Substitutions in a nanobody against a gamma-butyrobetaine hydroxylase-like domain

The target was the gamma-butyrobetaine hydroxylase-like N-terminal domain-containing protein from Pseudomonadota.

Target sequence: MARPWPETLDFSSADKRLHVRFDDGQAFEIPFETLRVESPSAEVQGHGPGEKKMVTGKKNVGVRAAEPVGRYAVRILFDDGHDSGLFTWDYLYALGEAAR

Starting nanobody, numbered sequentially along the chain: QLQLVESGGGLVQPGGSLRLSCEASGFTLSDFTTGWYRQAPGKQRELVAFIDTGGSINYADSVKGRFTISRDNAKNTVYLQMNSLRPEDTAIYYCAKEEVDNPDGRIILVFYWGKGTPVTVSS

In silico complex, binder last:
Amino acid sequence: MARPWPETLDFSSADKRLHVRFDDGQAFEIPFETLRVESPSAEVQGHGPGEKKMVTGKKNVGVRAAEPVGRYAVRILFDDGHDSGLFTWDYLYALGEAAR
Amino acid sequence: QLQLVESGGGLVQPGGSLRLSCEASGFTLSDFTTGWYRQAPGKQRELVAFIDTGGSINYADSVKGRFTISRDNAKNTVYLQMNSLRPEDTAIYYCAKEEVDNPDGRIILVFYWGKGTPVTVSS
Repeated sequence: MARPWPETLDFSSADKRLHVRFDDGQAFEIPFETLRVESPSAEVQGHGPGEKKMVTGKKNVGVRAAEPVGRYAVRILFDDGHDSGLFTWDYLYALGEAAR
Repeated sequence: QLQLVESGGGLVQPGGSLRLSCEASGFTLSDFTTGWYRQAPGKQRELVAFIDTGGSINYADSVKGRFTISRDNAKNTVYLQMNSLRPEDTAIYYCAKEEVDNPDGRIILVFYWGKGTPVTVSS
């Protein structure tokens, strides 16, 4: 199955959401809180099944930067100092679908 | 009007060479990470090579040593020199630019794609 490629990622501080459009015509709005809570980092996901950590208190978390990594992912730098999650385009698509 | 126009594709025998060009208009190429991607029929689009704003160059492993990306800032054009071509290099080749823009209160990442230029490697 073809991998959707993003056309635009728009991290909006005003509404605390990532607005993403993919080249298959799908568009999603993903709250920054969701990105932070579901970050694909060892800090959040742990090192094995069932080790995912509950992350709380992130309702107002911001994004201070976003960096393309390896052309297939973006590193999101949150204003709480969390920067270890690499969000692949496939992962963002899955989060967007789940957030509907 | 932002445009990326690829050219130089065509039919070539295995072991042959082609040079692809991507001319940009409406913006300055050297201000952005730009590169070449390809998509074979029924396959996912994949990275071939890119040049970042600092001039660092990266290649996909499958083309390293055979393909060379370069940029001519005076012509606002990025090139892909493809040598020792193989049938598996058959694809539509796309030029792309990646933009990160930070207007007040937002961070925006945009991919701009050209129309593509087809390359067929066949005897």

All structures and binding outcomes described here were predicted by computation, and none was measured.

Trial 1 made E98W and G105T in the starting design, the first template. In the binder's CDR3 loop, Glu98 had formed a salt bridge with target Arg71 and rested against Pro68, while Gly105 shared a backbone hydrogen bond with target Ser13. If tested, the variant would be expected to fall far behind the template. It gave no reliable model of the complex. Losing the charge pair or restricting the flexible glycine could each have been responsible.

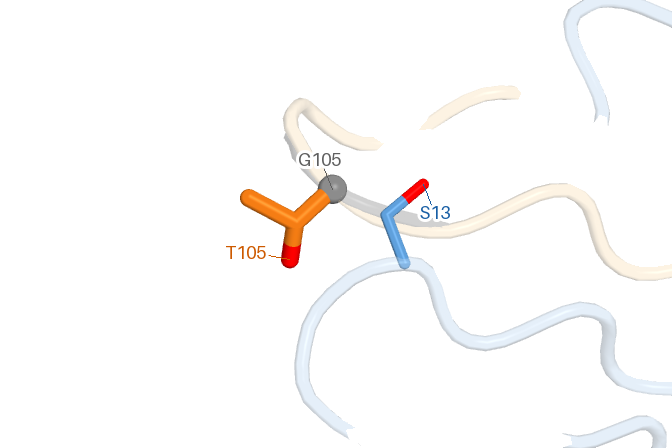
G105T beside target Ser13, with the old side chain in gray, the new one in orange and the target in blue. The close-ups each come from a single predicted structure, whose polar contacts are dashed; some don't hold up in repeat predictions, and the text doesn't count them.

Trial 2 combined I107F and F111T. Ile107 had lain against target Phe11, Val63, Arg64 and Ala65, and Phe111 against target Pro6 and Trp89. Predicted association was strongly disfavored relative to the template, and the binder could not be placed with confidence. Phenylalanine may have crowded one nonpolar site, or threonine may have underfilled the other.

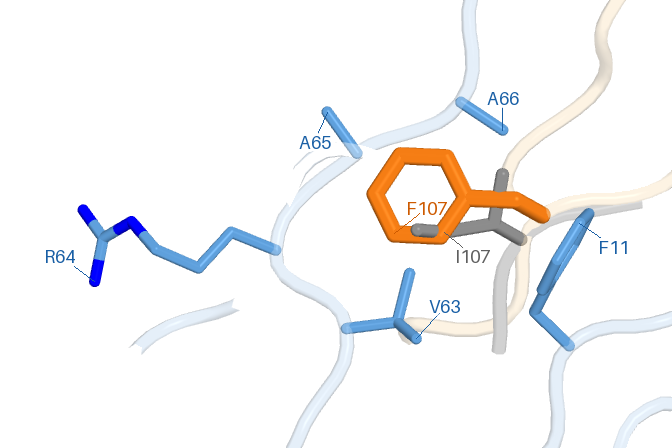
I107F with target Phe11 and Val63 through Ala66.

Trial 3 paired E98W with V100T. Glu98 had supplied the salt bridge to target Arg71, whereas Val100 only grazed target Pro68. The computed verdict was a large loss, with no dependable structure. Two poor variants now shared E98W, which cast suspicion on it without isolating it.

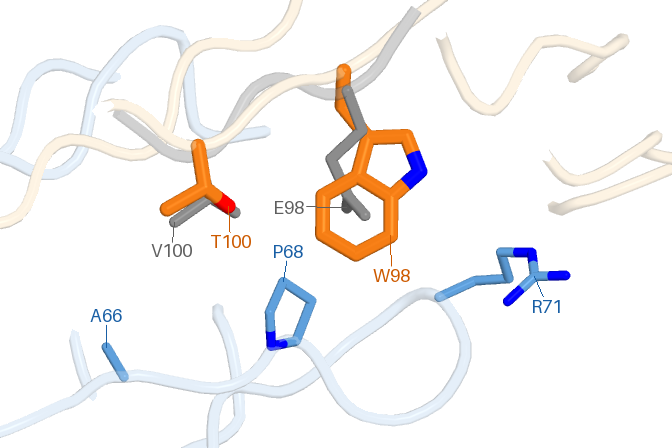
E98W and V100T with target Ala66, Pro68 and Arg71.

Trial 4 introduced V100I and N102Y. Val100 had been just within reach of target Pro68, and Asn102 had no consistent partner. Predicted affinity went up, and the variant became the template. Ile100 brushed target Ala66 and Pro68, Tyr102 brushed Ala66, and binder framework residue Arg45 gained a salt bridge to target Asp23. The larger side chains may have covered this nonpolar patch better, though such light contacts offered only a partial explanation.

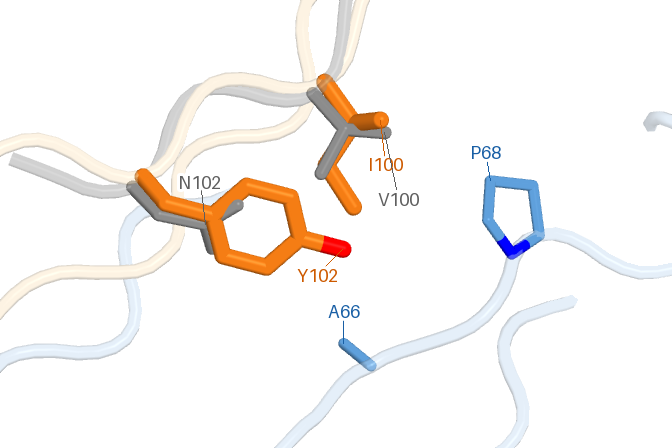
V100I and N102Y near target Ala66 and Pro68.

Trial 5 made F50H and G105Y. Phe50, in CDR2, had leaned on target Arg71, and Gly105 had bonded to the backbone of target Ser13. Swapped into the template, the pair impaired predicted binding. Both interactions survived, and binder Ile107 added contact with target Arg64, so the contacts did not explain the decline. Histidine may have offered the arginine a poorer surface than the larger phenyl ring.

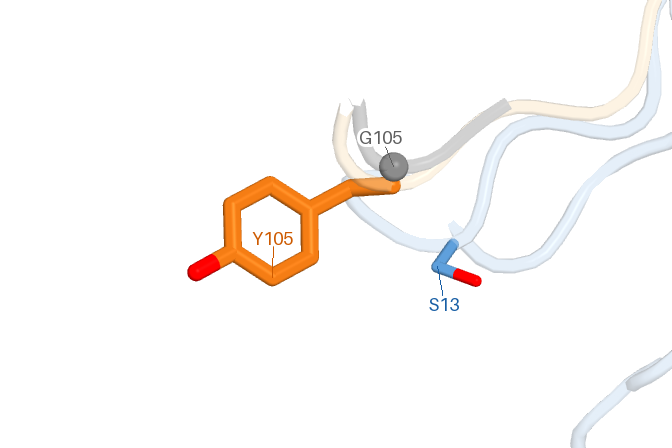
G105Y beside target Ser13.

Trial 6 combined Y102W and I107K. Tyr102 had skimmed target Ala66, while Ile107 sat against target Phe11 and Ala65. In a test, this variant would be expected to trail the template by a wide margin. No trustworthy pose emerged. The cost of putting a charged lysine in a nonpolar site was a plausible cause, although the tryptophan could have contributed.

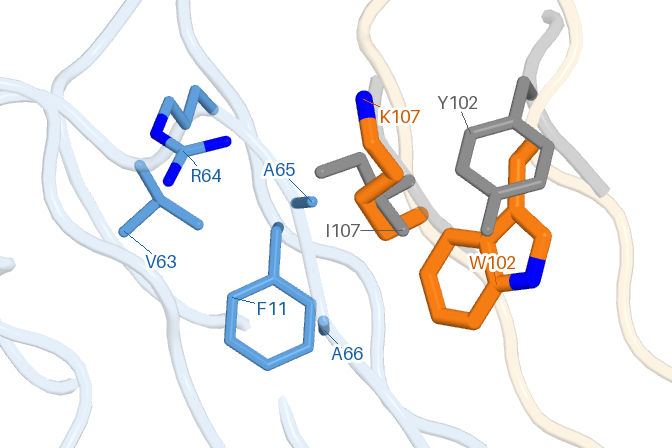
I107K and Y102W with target Phe11 and Val63 through Ala66.

Trial 7 made T33V in CDR1 and V110S in CDR3. Thr33 had made faint contact with target Arg71, as had Val110 with target Glu7 and Thr8. Modelled association was favored over the template, and both substitutions were carried forward. The new residues kept the same marginal contacts, and binder Arg45 stopped packing against target Trp5, leaving no clear structural explanation. Serine may simply have suited the polar neighbors better than valine.

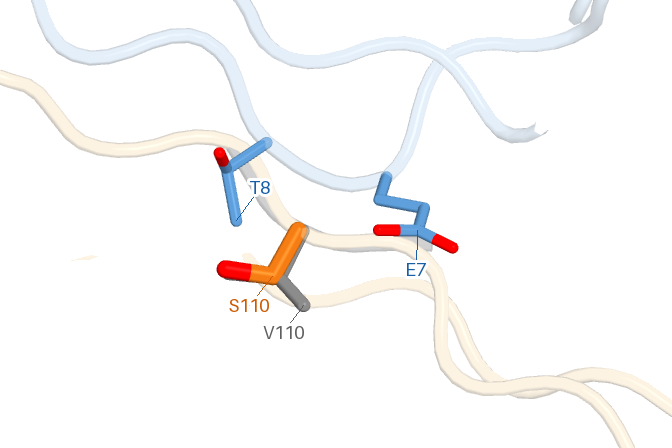
V110S beside target Glu7 and Thr8.

Trial 8 paired L109F with F111D. Leu109 had nestled among target Leu9, Pro68 and Trp89, and Phe111 among target Trp5, Pro6 and Trp89. The prediction was a large loss, without a credible bound structure. Aspartate probably sat badly among those rings and near the like charge of target Glu7, but its effect was not separated from that of L109F.

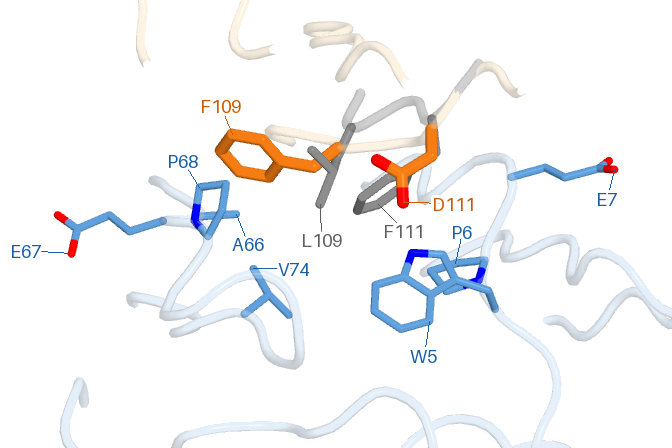
L109F and F111D laid onto the earlier design's pose, with target Trp5, Pro6, Glu7, Pro68 and nearby residues.

Trial 9 introduced I107V and F111K. Ile107 had contacted target Phe11 and Ala65, and Phe111 had occupied the target patch of Trp5, Pro6 and Trp89. Computed affinity dropped sharply, and the binder's placement was uncertain. A charge of either sign seemed unwelcome at binder position 111, though shortening Ile107 could also have cost packing.

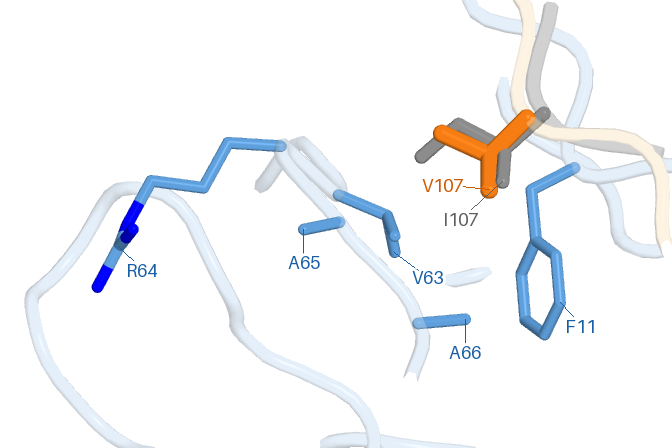
I107V with target Phe11 and Val63 through Ala66.

Trial 10 made I107L and L109F. The backbones of Ile107 and Leu109 had paired with target strand residues Phe11 and Leu9, respectively, and their side chains touched the same partners. Placed in the template, the substitutions severely weakened predicted binding. Both positions kept their contacts, and Leu107 also reached target Ala66. Binder Glu98 shifted its packing from target Pro68 to Arg71, and binder Ile100 settled against Pro68. Nothing there accounted for so large a drop, though position 107 may have needed isoleucine's particular branching.

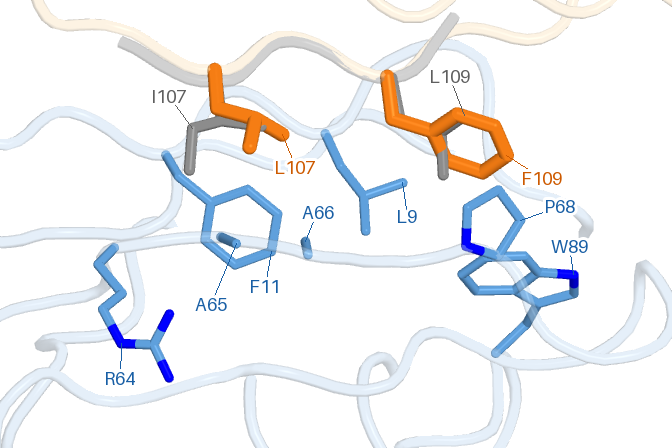
I107L and L109F among target residues including Leu9, Phe11, Ala65, Pro68 and Trp89.

Trial 11 combined E98W and D101G. Glu98 had engaged target Pro68 and Arg71, while Asp101 had no lasting contact. If assayed, the variant would be expected to come out well behind the template. Trp98 still met Pro68, but the salt bridge was gone, and binder Leu47 lost its backbone hydrogen bond and packing with target Tyr72. Added contacts from binder Ile107 to target Val63 and Arg64 apparently could not compensate.

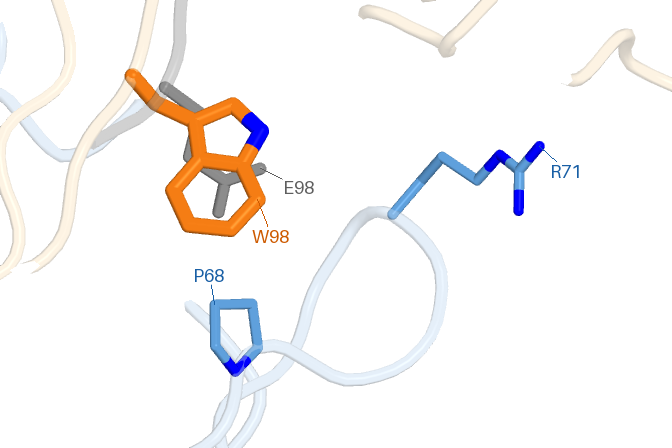
E98W with target Pro68 and Arg71.

Trial 12 made S110D and F111Y. Ser110 had lightly touched target Glu7 and Thr8, and Phe111 had pressed against target Trp5, Pro6 and Trp89. Predicted association was disfavored relative to the template. Asp110 gained a hydrogen bond to Thr8, and binder Tyr102 and Ile107 gained packing on target Ala65 and Val63, respectively, but Tyr111 lost Trp5. The added hydroxyl may have fitted the nonpolar patch poorly, or the aspartate may have been repelled by Glu7.

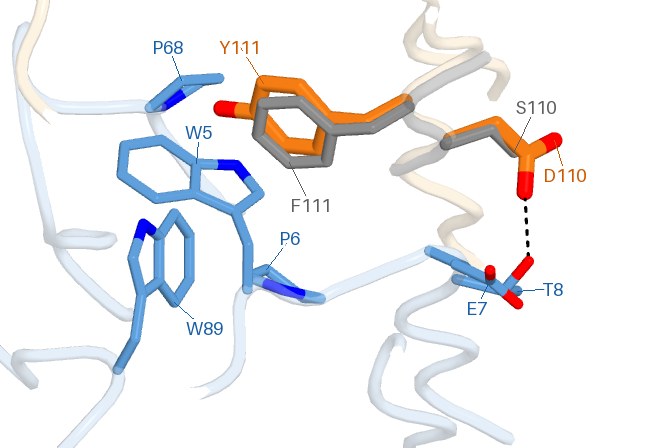
F111Y and S110D with target Trp5 through Thr8, Pro68 and Trp89.

Trial 13 paired E98W with I108L. Glu98 had been bridged to target Arg71, and Ile108 had rested on target Asp10. The modelled result was a heavy loss. Leu108 preserved its contact, whereas Trp98 held only target Pro68. Binder Phe111 also lost target Trp5, while binder Ile107 gained target Val63. The missing salt bridge was again the likeliest cause.

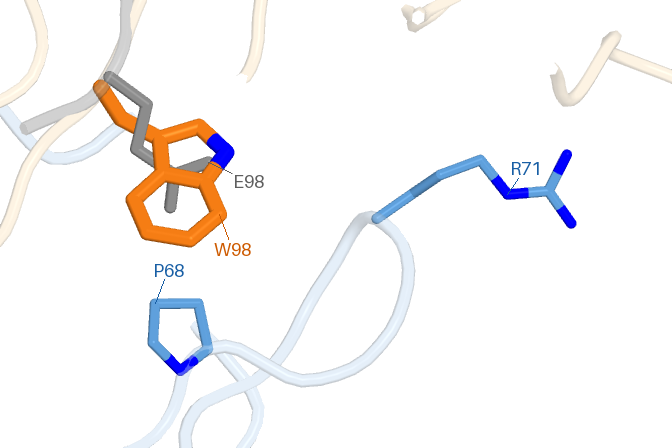
E98W beside target Pro68 and Arg71.

Trial 14 introduced F32Y and L109F. Phe32, in CDR1, had no stable contact, and Leu109 had lain against target Leu9, Pro68 and Trp89. Predicted affinity stayed about level, and the template was retained. Phe109 kept Leu9 and Pro68 but not Trp89. Binder Arg45 regained target Trp5, and binder Glu98 moved its packing from Pro68 to target Arg71. Phenylalanine thus seemed tolerated at 109, pointing to F111D and I107L as the main liabilities in trials 8 and 10.

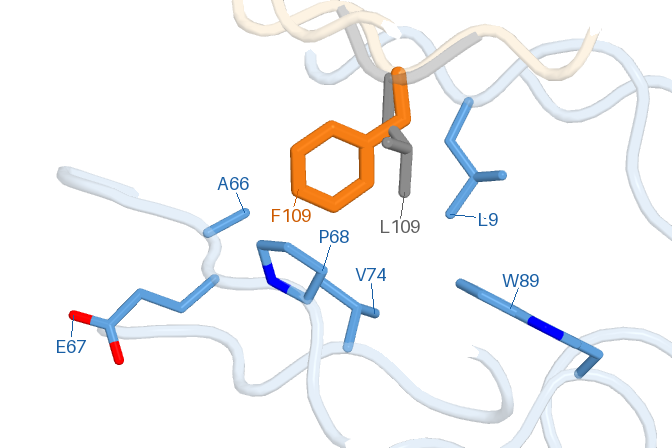
L109F with target Leu9, Ala66 through Pro68, Val74 and Trp89.

Trial 15 made L109Q and S110G. Leu109 had occupied the site formed by target Leu9, Pro68 and Trp89, with Ser110 grazing target Glu7 and Thr8. Introduced into the template, the pair greatly impaired computed binding. Gln109 kept the backbone hydrogen bond to Leu9 but none of the packing, and Gly110 only brushed Glu7. A polar amide probably could not replace the hydrophobic side chain, and glycine may have loosened the binder's strand.

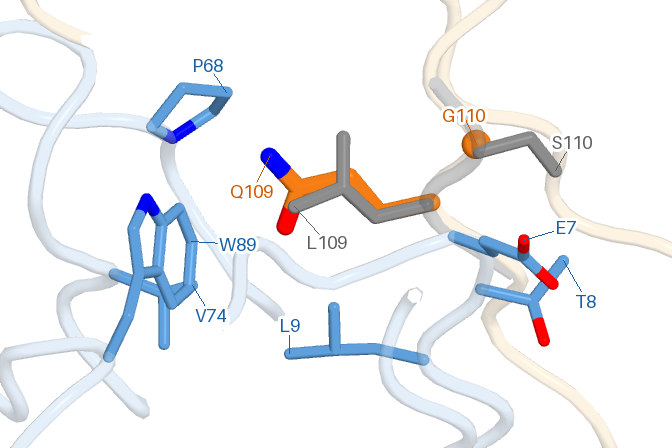
L109Q and S110G with target Glu7 through Leu9, Pro68, Val74 and Trp89.

Trial 16 combined E98Y and F111L. Glu98 had contacted target Pro68 and Arg71, and Phe111 target Trp5, Pro6 and Trp89. If tested, this binder would be expected to lag far behind the template. Tyr98 lacked the salt bridge and Leu111 missed Trp89, although binder Arg106 gained target Ser12 and binder Ile107 gained target Val63 and Arg64. Every aromatic replacement of Glu98 had accompanied a large predicted loss, so leucine's own effect remained unclear.

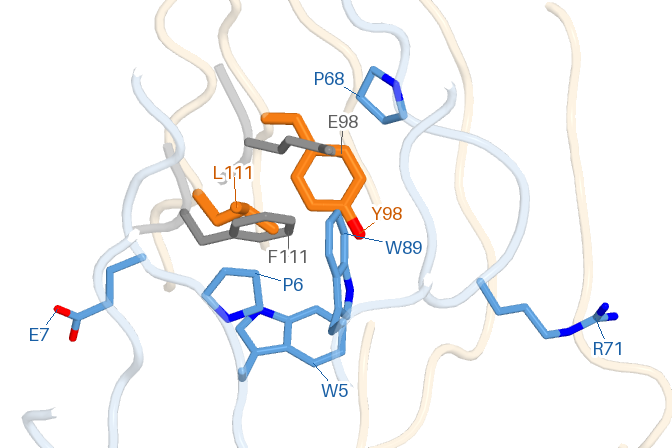
F111L and E98Y with target Trp5 through Glu7, Pro68, Arg71 and Trp89.

Trial 17 paired L109F with F111M. Leu109 had touched target Leu9 and Pro68, Phe111 had touched target Trp5 and Pro6, and both had reached target Trp89. Predicted association was favored over the template, which this variant replaced. Phe109 held all of leucine's partners, while Met111 gave up only Trp89. Binder Ile100 and Ile107 gained packing on target Ala66 and Val63, respectively, and binder Glu98 shifted its packing from Pro68 to target Arg71. Since L109F had appeared neutral in trial 14, flexible methionine may have helped directly or by making room for the neighboring ring.

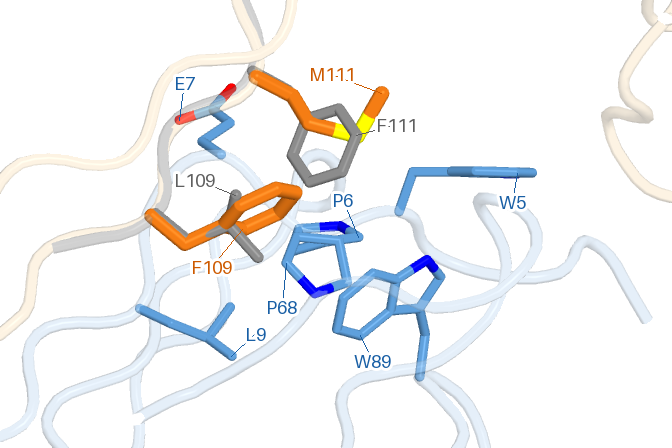
L109F and F111M with target Trp5 through Glu7, Leu9, Pro68 and Trp89.

Trial 18 made G105I and M111Y. Gly105 had hydrogen-bonded through its backbone to target Ser13, and Met111 had lain against target Trp5 and Pro6. The computed verdict was a large loss, with no convincing pose, and the template stood. Branched isoleucine may have distorted the loop, or tyrosine may have crowded binder Phe109.

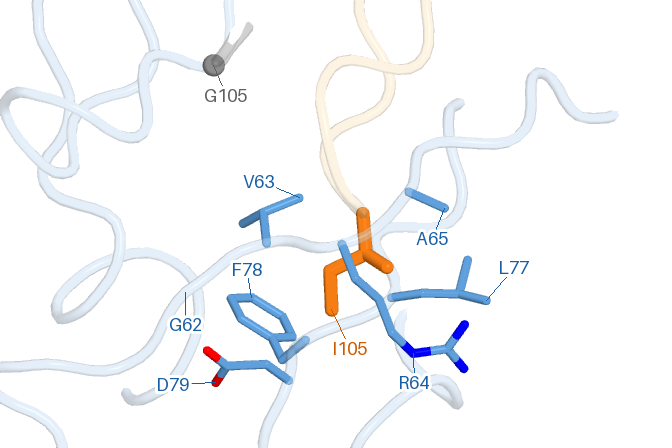
G105I laid onto the earlier design's pose, with target Gly62 through Ala65 and Leu77 through Asp79.

The best design overall came from trial 17 and carried T33V, V100I, N102Y, L109F, V110S and F111M. It was predicted to bind far better than the starting nanobody, and its interface was modelled with confidence.

Final sequence: QLQLVESGGGLVQPGGSLRLSCEASGFTLSDFVTGWYRQAPGKQRELVAFIDTGGSINYADSVKGRFTISRDNAKNTVYLQMNSLRPEDTAIYYCAKEEIDYPDGRIIFSMYWGKGTPVTVSS

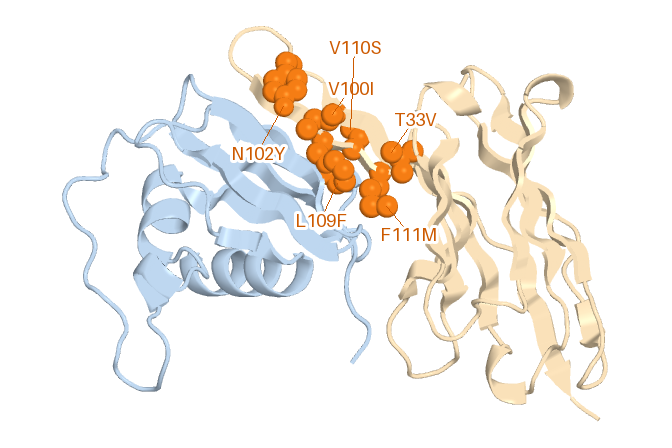
The whole final complex, with the target in pale blue, the binder in pale orange and the side chains that differ from the start as orange spheres.

The predictions favored a CDR3 that ran alongside the target's strand, with binder positions 105, 107, 109 and 111 making backbone hydrogen bonds to target Ser13, Phe11, Leu9 and Glu7, respectively. The preferred residues were glycine at 105, isoleucine at 107, and hydrophobic side chains at 109 and 111, with phenylalanine and methionine the best pairing tried. They also favored binder Glu98 opposite target Arg71, which was further enclosed by binder Val33, Leu47 and Phe50. Binder Ile100 with Tyr102, and Val33 with Ser110, were favored as pairs. Binder Arg106 and Arg45 formed salt bridges to target Asp10 and Asp23, and binder Tyr37 and Trp113 met target Trp5, but these positions were never varied.

Because substitutions always came in pairs, the individual cautions were inferences. The predictions argued against aromatic residues at binder position 98, larger residues at 105, even conservative replacements at 107, and polar or charged side chains at 109 and 111. They favored keeping the salt bridge to target Arg71 and the backbone pairing intact while adjusting the nonpolar fit around target Trp89.